Designing a minibinder against CcoH

The target is the cytochrome cbb3 oxidase maturation protein CcoH from Flavobacteriaceae, possibly a single domain of it.

Target sequence: MVMVVTMLADKGFDHDMVTTEYYKKELLFQQEIDAEQNAKNLGEIKGMKTTTGWAIEFPESIKETEFKGTVSLYRPSDKQLDFDLPIVLSGKYLLIPDNRLTDGRWDILITGTVDGQPFKYKESIIY

Starting binder sequence: SDEEERRILEIAIAASKSGIANTKIEIKEVKAKGGDKDKEKELKEELKSLKKILKKLEKKLKALQ

Co-folded model of the target and the binder:
Amino acid sequence: MVMVVTMLADKGFDHDMVTTEYYKKELLFQQEIDAEQNAKNLGEIKGMKTTTGWAIEFPESIKETEFKGTVSLYRPSDKQLDFDLPIVLSGKYLLIPDNRLTDGRWDILITGTVDGQPFKYKESIIY
Amino acid sequence: SDEEERRILEIAIAASKSGIANTKIEIKEVKAKGGDKDKEKELKEELKSLKKILKKLEKKLKALQ
Repeated sequence: MVMVVTMLADKGFDHDMVTTEYYKKELLFQQEIDAEQNAKNLGEIKGMKTTTGWAIEFPESIKETEFKGTVSLYRPSDKQLDFDLPIVLSGKYLLIPDNRLTDGRWDILITGTVDGQPFKYKESIIY
Repeated sequence: SDEEERRILEIAIAASKSGIANTKIEIKEVKAKGGDKDKEKELKEELKSLKKILKKLEKKLKALQ
């Protein structure tokens, strides 16, 4: 009895550490999948260039008062240009101002919550 | 077409209003953090530019209606 319990506890400790790290990674993947699926379920997000910058159109199912989060702009060729903006919609549009964007590739990441549910959207553009 | 031009103008107008509101928030945040005066000046000039462009877009849209 004691030797068997000791052996199980030793294997359980090692198993629990590996299992815990595995569950952490799986939870992170599940959270990301859920956030991306929630964004798809809320409707199509579209972007276009305008005279004042890059406009992102949000689906009407997303109410401004329920949306909390951040728009992150990543410049792969020069990370010093990376910046964040708060999410402020007018109607269903968010502007990334033209004077913040150099010509070329930008990776846009929108993260946060809509009505308490996680939300994630990614888009790569050539500006 | 006039319908397509109207739609493009409406999008640009709404986007410009979003940019104006966001820039006002950024100015408040810079002031609250002890005032990076160079950043505050840049944001105020951006705000002025967005307001001027918004007025031009609104005039163009009115002329189509």

All structures and effects on binding described here are computed predictions, not measurements.

The first design carries Ile53Ser, and the predicted takeaway is that binding improves. In the binder's second helix, Ile53 packs against Thr52 in a target loop, whereas serine only grazes it. A small polar side chain may sit more comfortably beside this loop, although the contacts alone do not explain the gain. This becomes the working design.

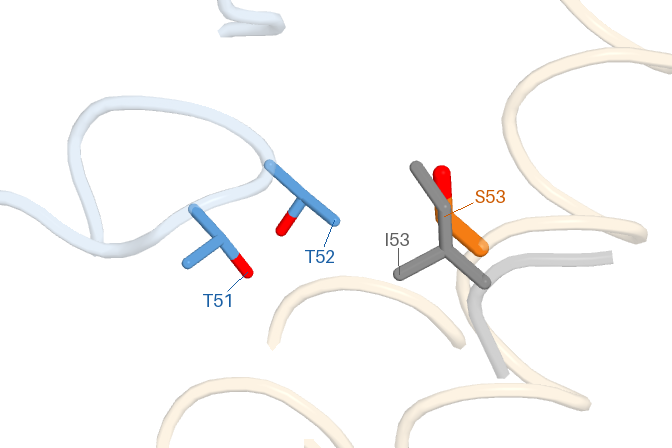
Ile53Ser beside target Thr51 and Thr52, with the old side chain gray, the new one orange and target residues blue. In every panel, a dashed line is a polar contact in that particular model; only those that persist from model to model count as bonds in the text.

Arg7Asn + Glu26Lys + Glu46Asp probably impairs binding, according to the prediction. Asn7 loses a faint contact with target Glu57, and Lys26 trades a salt bridge to target Arg100 for one to Asp84. The shorter Asp46 keeps a hydrogen bond to target Asn99 but gives up its packing and its own bridge to Arg100. Losing these links to Arg100 is a plausible cause, and the mutations are dropped.

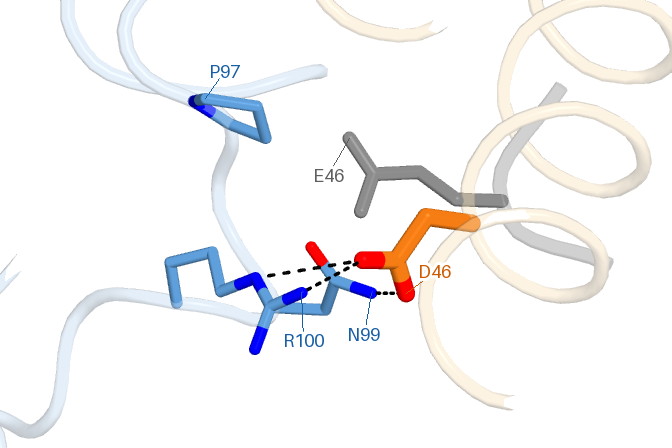
Glu46Asp with target Pro97, Asn99 and Arg100.

With Ile11Leu + Ala12Phe + Glu46Arg installed, the binder is predicted to be far inferior, and no reliable complex emerges. In the working design, Ile11 rests on target Met48 and Tyr93, Ala12 on Thr50, and Glu46 pairs with Arg100. Phenylalanine may crowd the target's strand, and arginine may repel Arg100, but these effects cannot be separated. None of the mutations is kept.

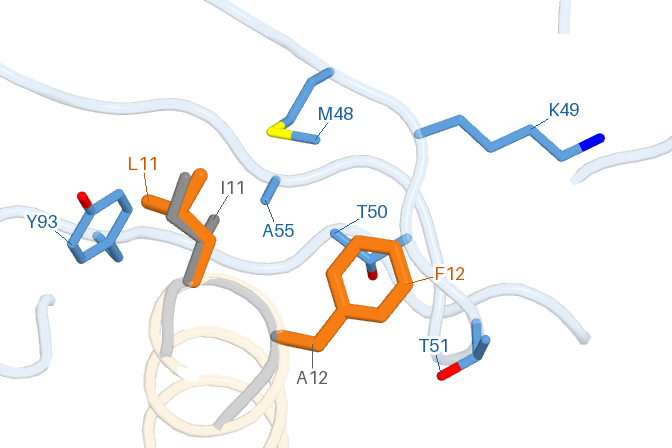
Ala12Phe and Ile11Leu, laid onto the earlier design's pose, near target Met48, Thr50 and Tyr93.

Ile11Ser leaves the binder's predicted hold on the target much looser. Serine, in the first helix, still touches target Tyr93 and even forms a hydrogen bond to it, but it no longer reaches Met48. A new polar bond apparently cannot replace the hydrophobic bulk that spans these side chains, so Ile11 stays.

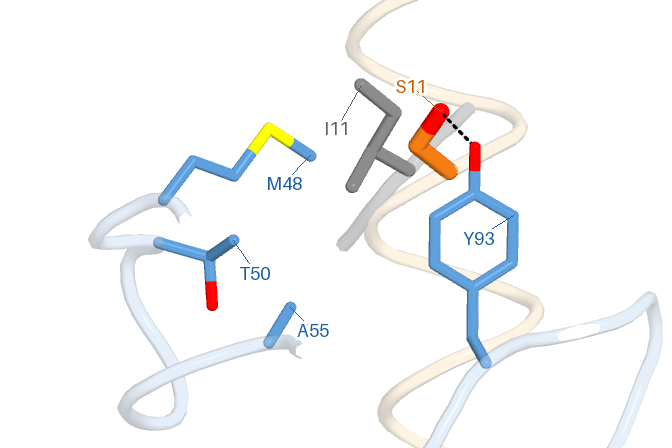
Ile11Ser with target Met48 and Tyr93.

For Glu26Tyr + Leu43Asp + Glu46Asp, the computed verdict is that binding deteriorates sharply. Tyr26 only brushes target Asp84 and Pro86, Asp43 loses a marginal contact with Arg100, and Asp46 retains just its bond to Asn99. The salt bridges to Arg100 disappear again. Binder Ser18 also loses its grip on target Leu94 and Leu95, and Asn22 its packing on Pro86, suggesting a wider disturbance. The design is discarded.

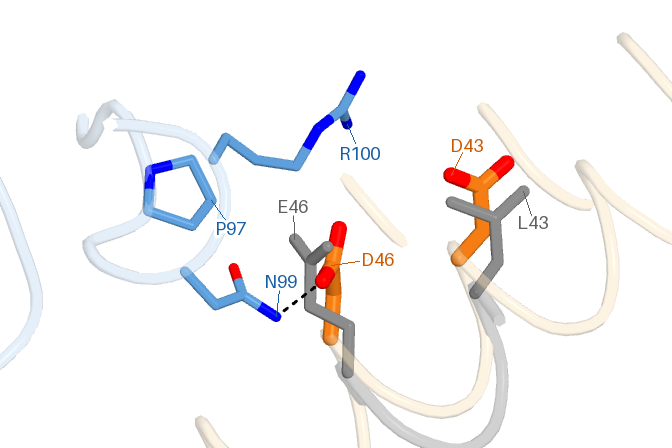
Glu46Asp and Leu43Asp near target Pro97, Asn99 and Arg100.

Ala14Gly + Glu42Gln + Glu46Gln is expected to improve binding. Gly14 gives up most of alanine's contact with target Tyr93, and position 42 has no lasting contact in either form. Gln46 loses the salt bridge to Arg100 but, being as long as glutamate, preserves the packing on Pro97 and Asn99 and the bond to Asn99. Reach may therefore matter more than charge here. Binder Arg7 also gains a salt bridge to target Glu57, and binder Leu50 settles against target Thr52. No single mutation can be credited, and all three enter the working design.

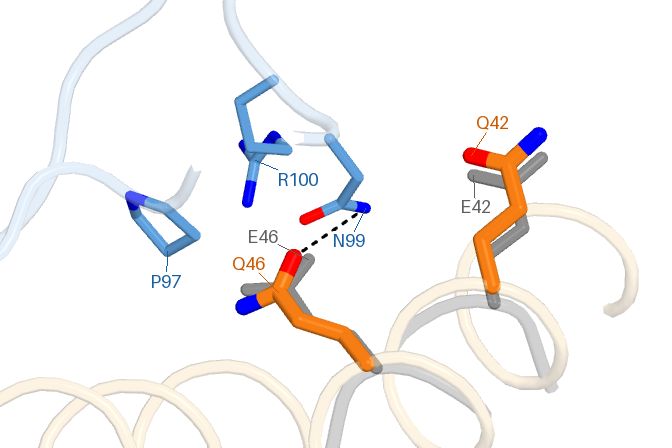
Glu46Gln and Glu42Gln near target Pro97, Asn99 and Arg100.

Once Ala15Glu is installed, the model gives a far poorer binder with no dependable docking arrangement. The methyl group of binder Ala15 lies against target Ala55 and Leu95. Glutamate probably brings too much bulk, as well as a charge, to this close nonpolar contact. Alanine is retained.

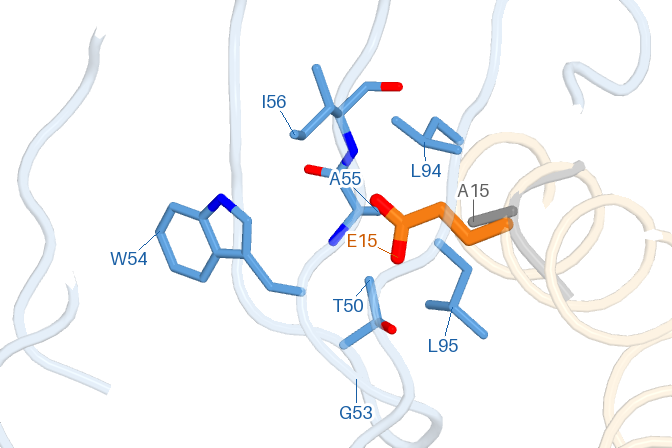
Ala15Glu, laid onto the earlier design's pose, near target Thr50, Ala55 and Leu95.

Ile25Val leaves the computed hold about as it was. Binder Ile25 packs on target Val88, while valine, one carbon smaller, lightly touches Pro86 and Val88. This contact seems to tolerate trimming, but with no clear gain the working design keeps isoleucine.

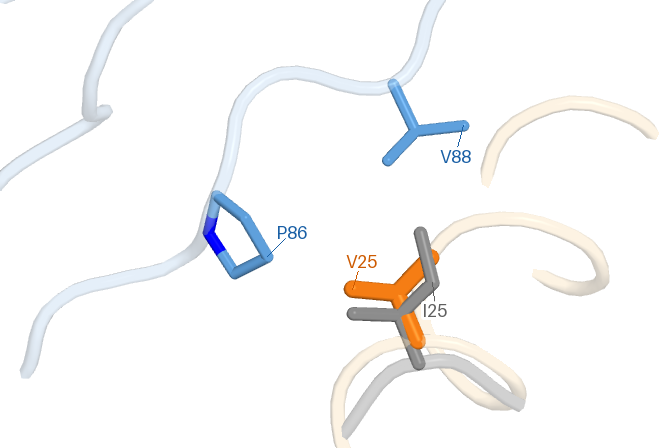
Ile25Val with target Pro86 and Val88.

The outlook for Arg7Gln + Ala15Leu + Ser16Tyr is that predicted binding falls steeply, with no trustworthy pose. Gln7 removes the charge that pairs with target Glu57, Leu15 enlarges the side chain facing Ala55 and Leu95, and Tyr16 puts a ring where serine bonds to Thr52. Crowding is a likely explanation, though no mutation is isolated. The set is rejected.

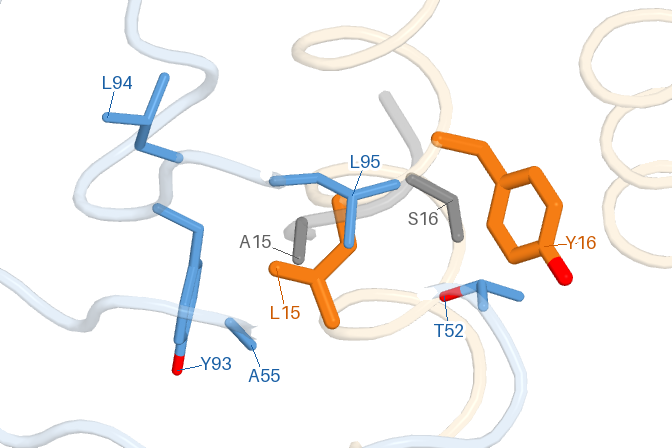
Ala15Leu and Ser16Tyr near target Thr52, Ala55 and Leu95.

Leu57Val probably weakens binding, on the model's evidence. Leu57, in the second helix, only skims target Thr51 and Thr52, and valine loses even that. The wider effects fall on the first helix, where Ile8, Ala12 and Ser16 lose their contacts with target Met48, Thr50 and Thr52, respectively. Leucine may help position the two helices, and it remains.

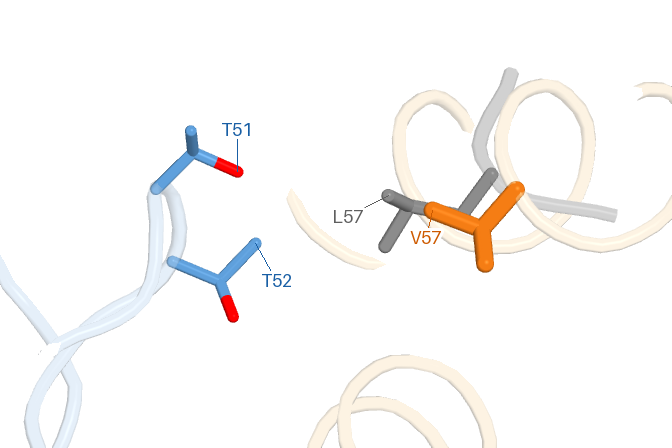
Leu57Val beside target Thr51 and Thr52.

With Leu43Val + Leu50Ala + Leu57Ala in place, the binder is expected to prove much inferior. All these second-helix positions lose touch with the target, including the packing of Leu50 on Thr52. Binder Ile25 separates from target Val88 and Glu26 from Arg100, though Arg7 gains a bond to Tyr93. Removing so much hydrophobic bulk may undermine the helix pair itself, and the leucines are kept.

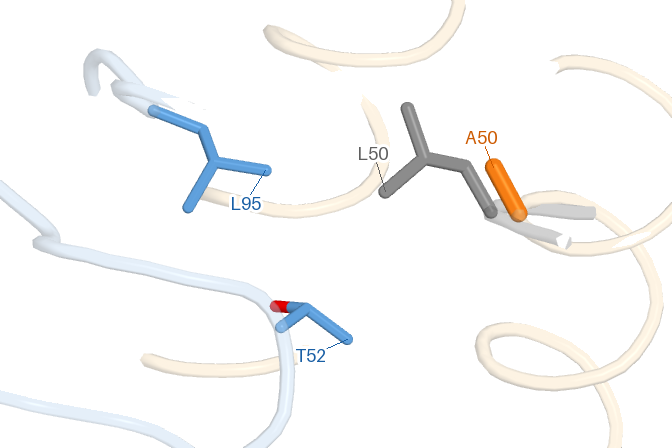
Leu50Ala with target Thr52 and Leu95.

Ile8Leu leaves the modelled grip essentially unchanged. Either isomer packs against target Met48 from the first helix, so the exact branching appears unimportant. Binder Ile25 loses its packing on target Val88 without evident cost. The mutation is not adopted.

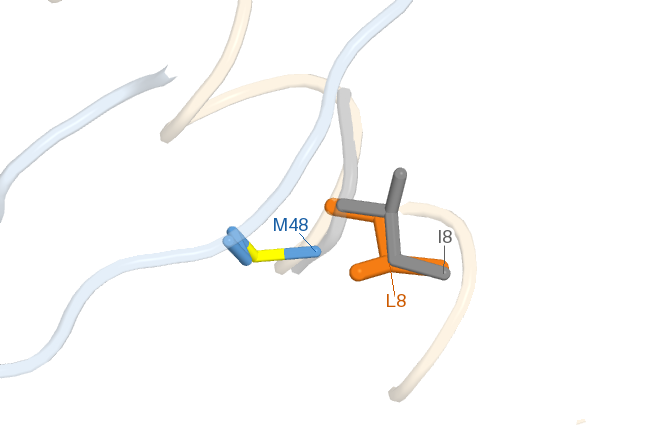
Ile8Leu against target Met48.

For Arg7His + Glu26Leu + Leu57Asn, the prediction is that binding deteriorates greatly. His7 loses the salt bridge to target Glu57, Leu26 exchanges the bridge to Arg100 for glancing contacts with Leu85 and Pro86, and Asn57 just reaches Thr51. Binder Ile8, Ala12 and Ser16 lose the same contacts as with Leu57Val, which hints that position 57 contributes. The working design stands.

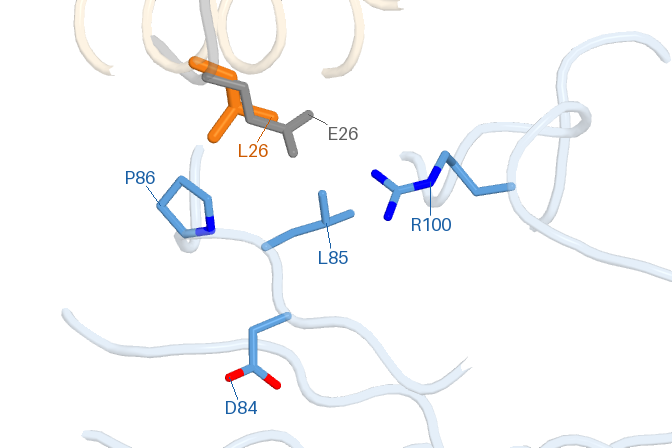
Glu26Leu among target Asp84, Leu85, Pro86 and Arg100.

Ile8Gln + Ile25Val + Lys56Glu is predicted to make little difference to binding. Gln8 leaves target Met48, Val25 packs on Pro86 instead of Val88, and position 56 stays clear of the target. Binder Arg7 loses both its bridge to target Glu57 and its unfavorable proximity to target Lys46, while binder Leu50 leaves Thr52. These contacts seem individually modest, or their changes offset one another. Nothing is carried forward.

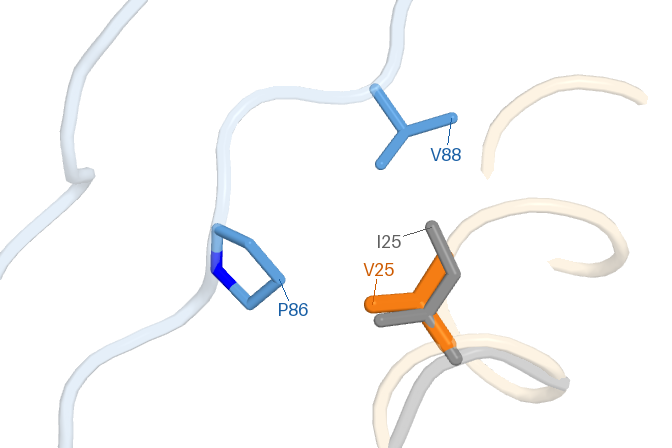
Ile25Val near target Pro86 and Val88.

With Ala15Met + Ala21Ser + Gln46Tyr installed, the computed binder is far inferior and docks differently. Met15 lies on target Tyr93 and Leu95, with a backbone bond to Ser90, and Ser21 loses a light touch on Val88. Tyr46 abandons Asn99, packing on Leu85, Pro86 and Pro97 and bonding to the Leu95 backbone. These new contacts belong to a displaced pose, perhaps forced by the larger side chains, and the design is set aside.

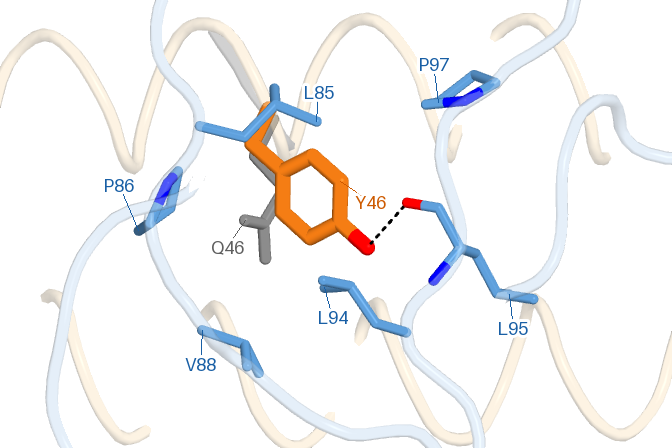
Gln46Tyr, with the old binder laid onto the new pose, near target Leu85, Pro86, Leu95 and Pro97.

Ala15Met alone leaves the predicted hold much looser, with no credible pose. This mutation is thus enough to disrupt the complex. Since uncharged, flexible methionine fails as glutamate does, size is probably the main constraint against target Ala55 and Leu95. Ala15 stays.

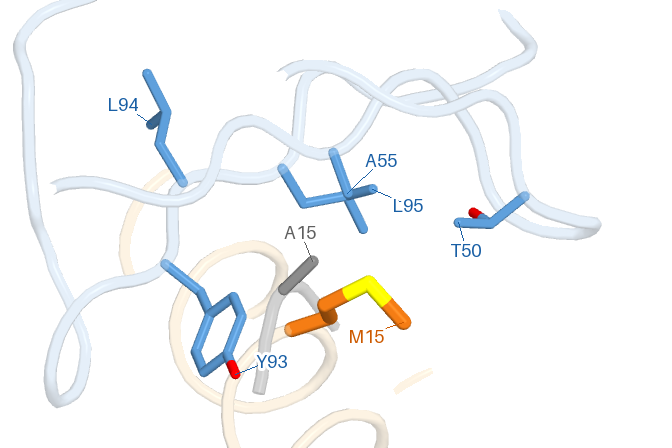
Ala15Met near target Thr50, Ala55 and Leu95.

The takeaway for Gly14Lys + Asn22Ile + Glu29Arg is that predicted binding improves. Lys14 packs on target Gly91 and Tyr93, where glycine has little to offer. Ile22 forfeits a hydrogen bond to the Pro86 backbone but extends its packing from Pro86 and Val88 to Leu85. Arg29 reaches Pro86, which glutamate does not. Binder Ala21 and Ile25 also settle onto this patch, while Arg7 and Ile8 lose their contacts. Broader nonpolar packing plausibly explains the gain, and the three mutations join the working design together.

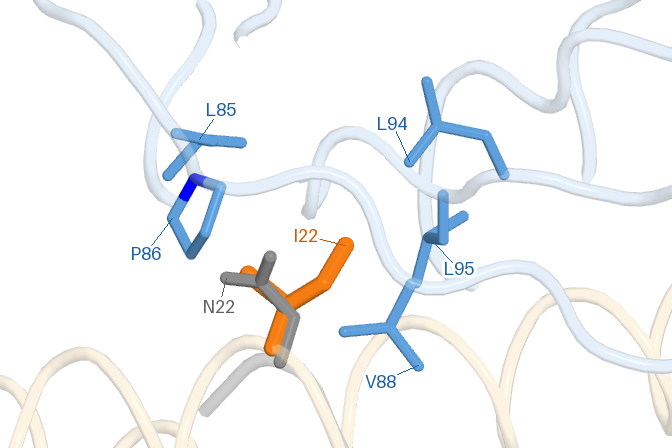
Asn22Ile among target Leu85, Pro86 and Val88.

Lys39Arg + Leu43Val + Leu50Val probably impairs binding severely, the model suggests. Arg39 keeps a positive charge near target Arg100, Val43 loses its slight contact there, and Val50 leaves Thr52 and only grazes Leu95. Despite some new packing by binder Ser18 and Ile22, Glu26 parts from target Leu85 and Arg29 from Pro86. Shortening the leucines may again unsettle the helices, and the mutations are dropped.

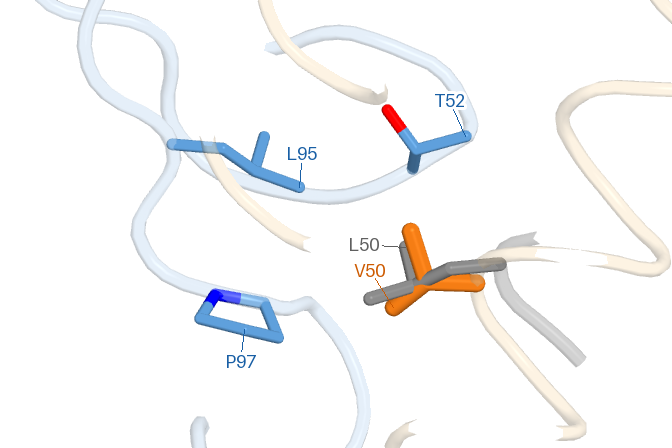
Leu50Val near target Thr52, Leu95 and Pro97.

With Asp2Leu + Glu5Arg + Ile22Ala installed, the binder is predicted to be roughly equivalent. Positions 2 and 5 make no stable target contact before or after. Ala22 keeps only Pro86, which binder Glu26 now also packs against, while Ser18 loses its bond to target Leu95 and Leu50 its contact with Thr52. The contacts do not explain why this costs so little, but they caution against crediting Ile22 alone for the earlier gain. The working design is unchanged.

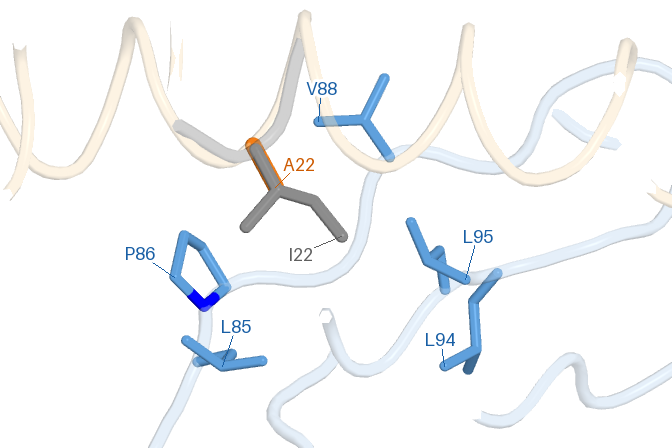
Ile22Ala with target Leu85, Pro86 and Val88.

The best design overall differs from the start by Ala14Lys + Asn22Ile + Glu29Arg + Glu42Gln + Glu46Gln + Ile53Ser. It is predicted to bind far better, through a confidently modelled interface.

Final binder sequence: SDEEERRILEIAIKASKSGIAITKIEIKRVKAKGGDKDKEKQLKEQLKSLKKSLKKLEKKLKALQ

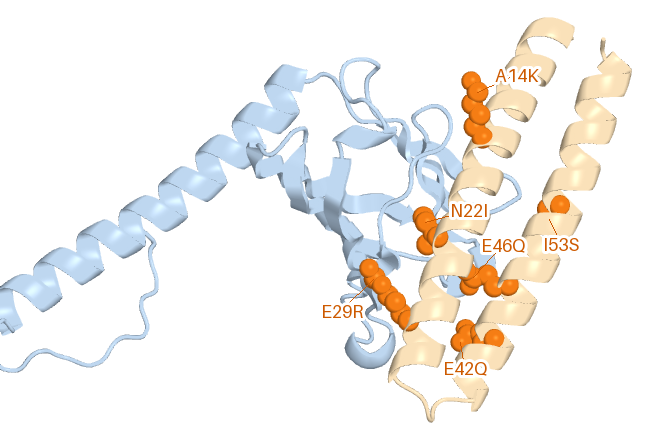
The final complex, with the target pale blue, the binder pale orange and side chains that differ from the start as orange spheres.

Against CcoH, the predictions favor a first helix that lies closely on the target's strands. Binder position 11 calls for hydrophobic bulk against Met48 and Tyr93, and position 15 for a side chain as small as alanine against Leu95. Ser16 bonds to target Thr52, and Ser18 to the backbone of Val88, Tyr93 and Leu95. The best design adds Lys14 over target Tyr93 and covers the Leu85, Pro86 and Val88 patch with Ala21, Ile22, Ile25 and Arg29, although positions 22 and 25 tolerate smaller residues.

Near target Arg100, the predictions favor keeping binder Glu26 for its salt bridge and using glutamine at position 46, long and polar enough to reach Pro97, Asn99 and Arg100. The second helix fares best with serine at 53 and leucines at 43, 50 and 57. The changes to avoid are enlarging position 15, making position 11 small and polar, and shortening those leucines. Replacing Glu26, or putting aspartate, arginine or tyrosine at 46, also looks unfavorable, though these are tested only in combination.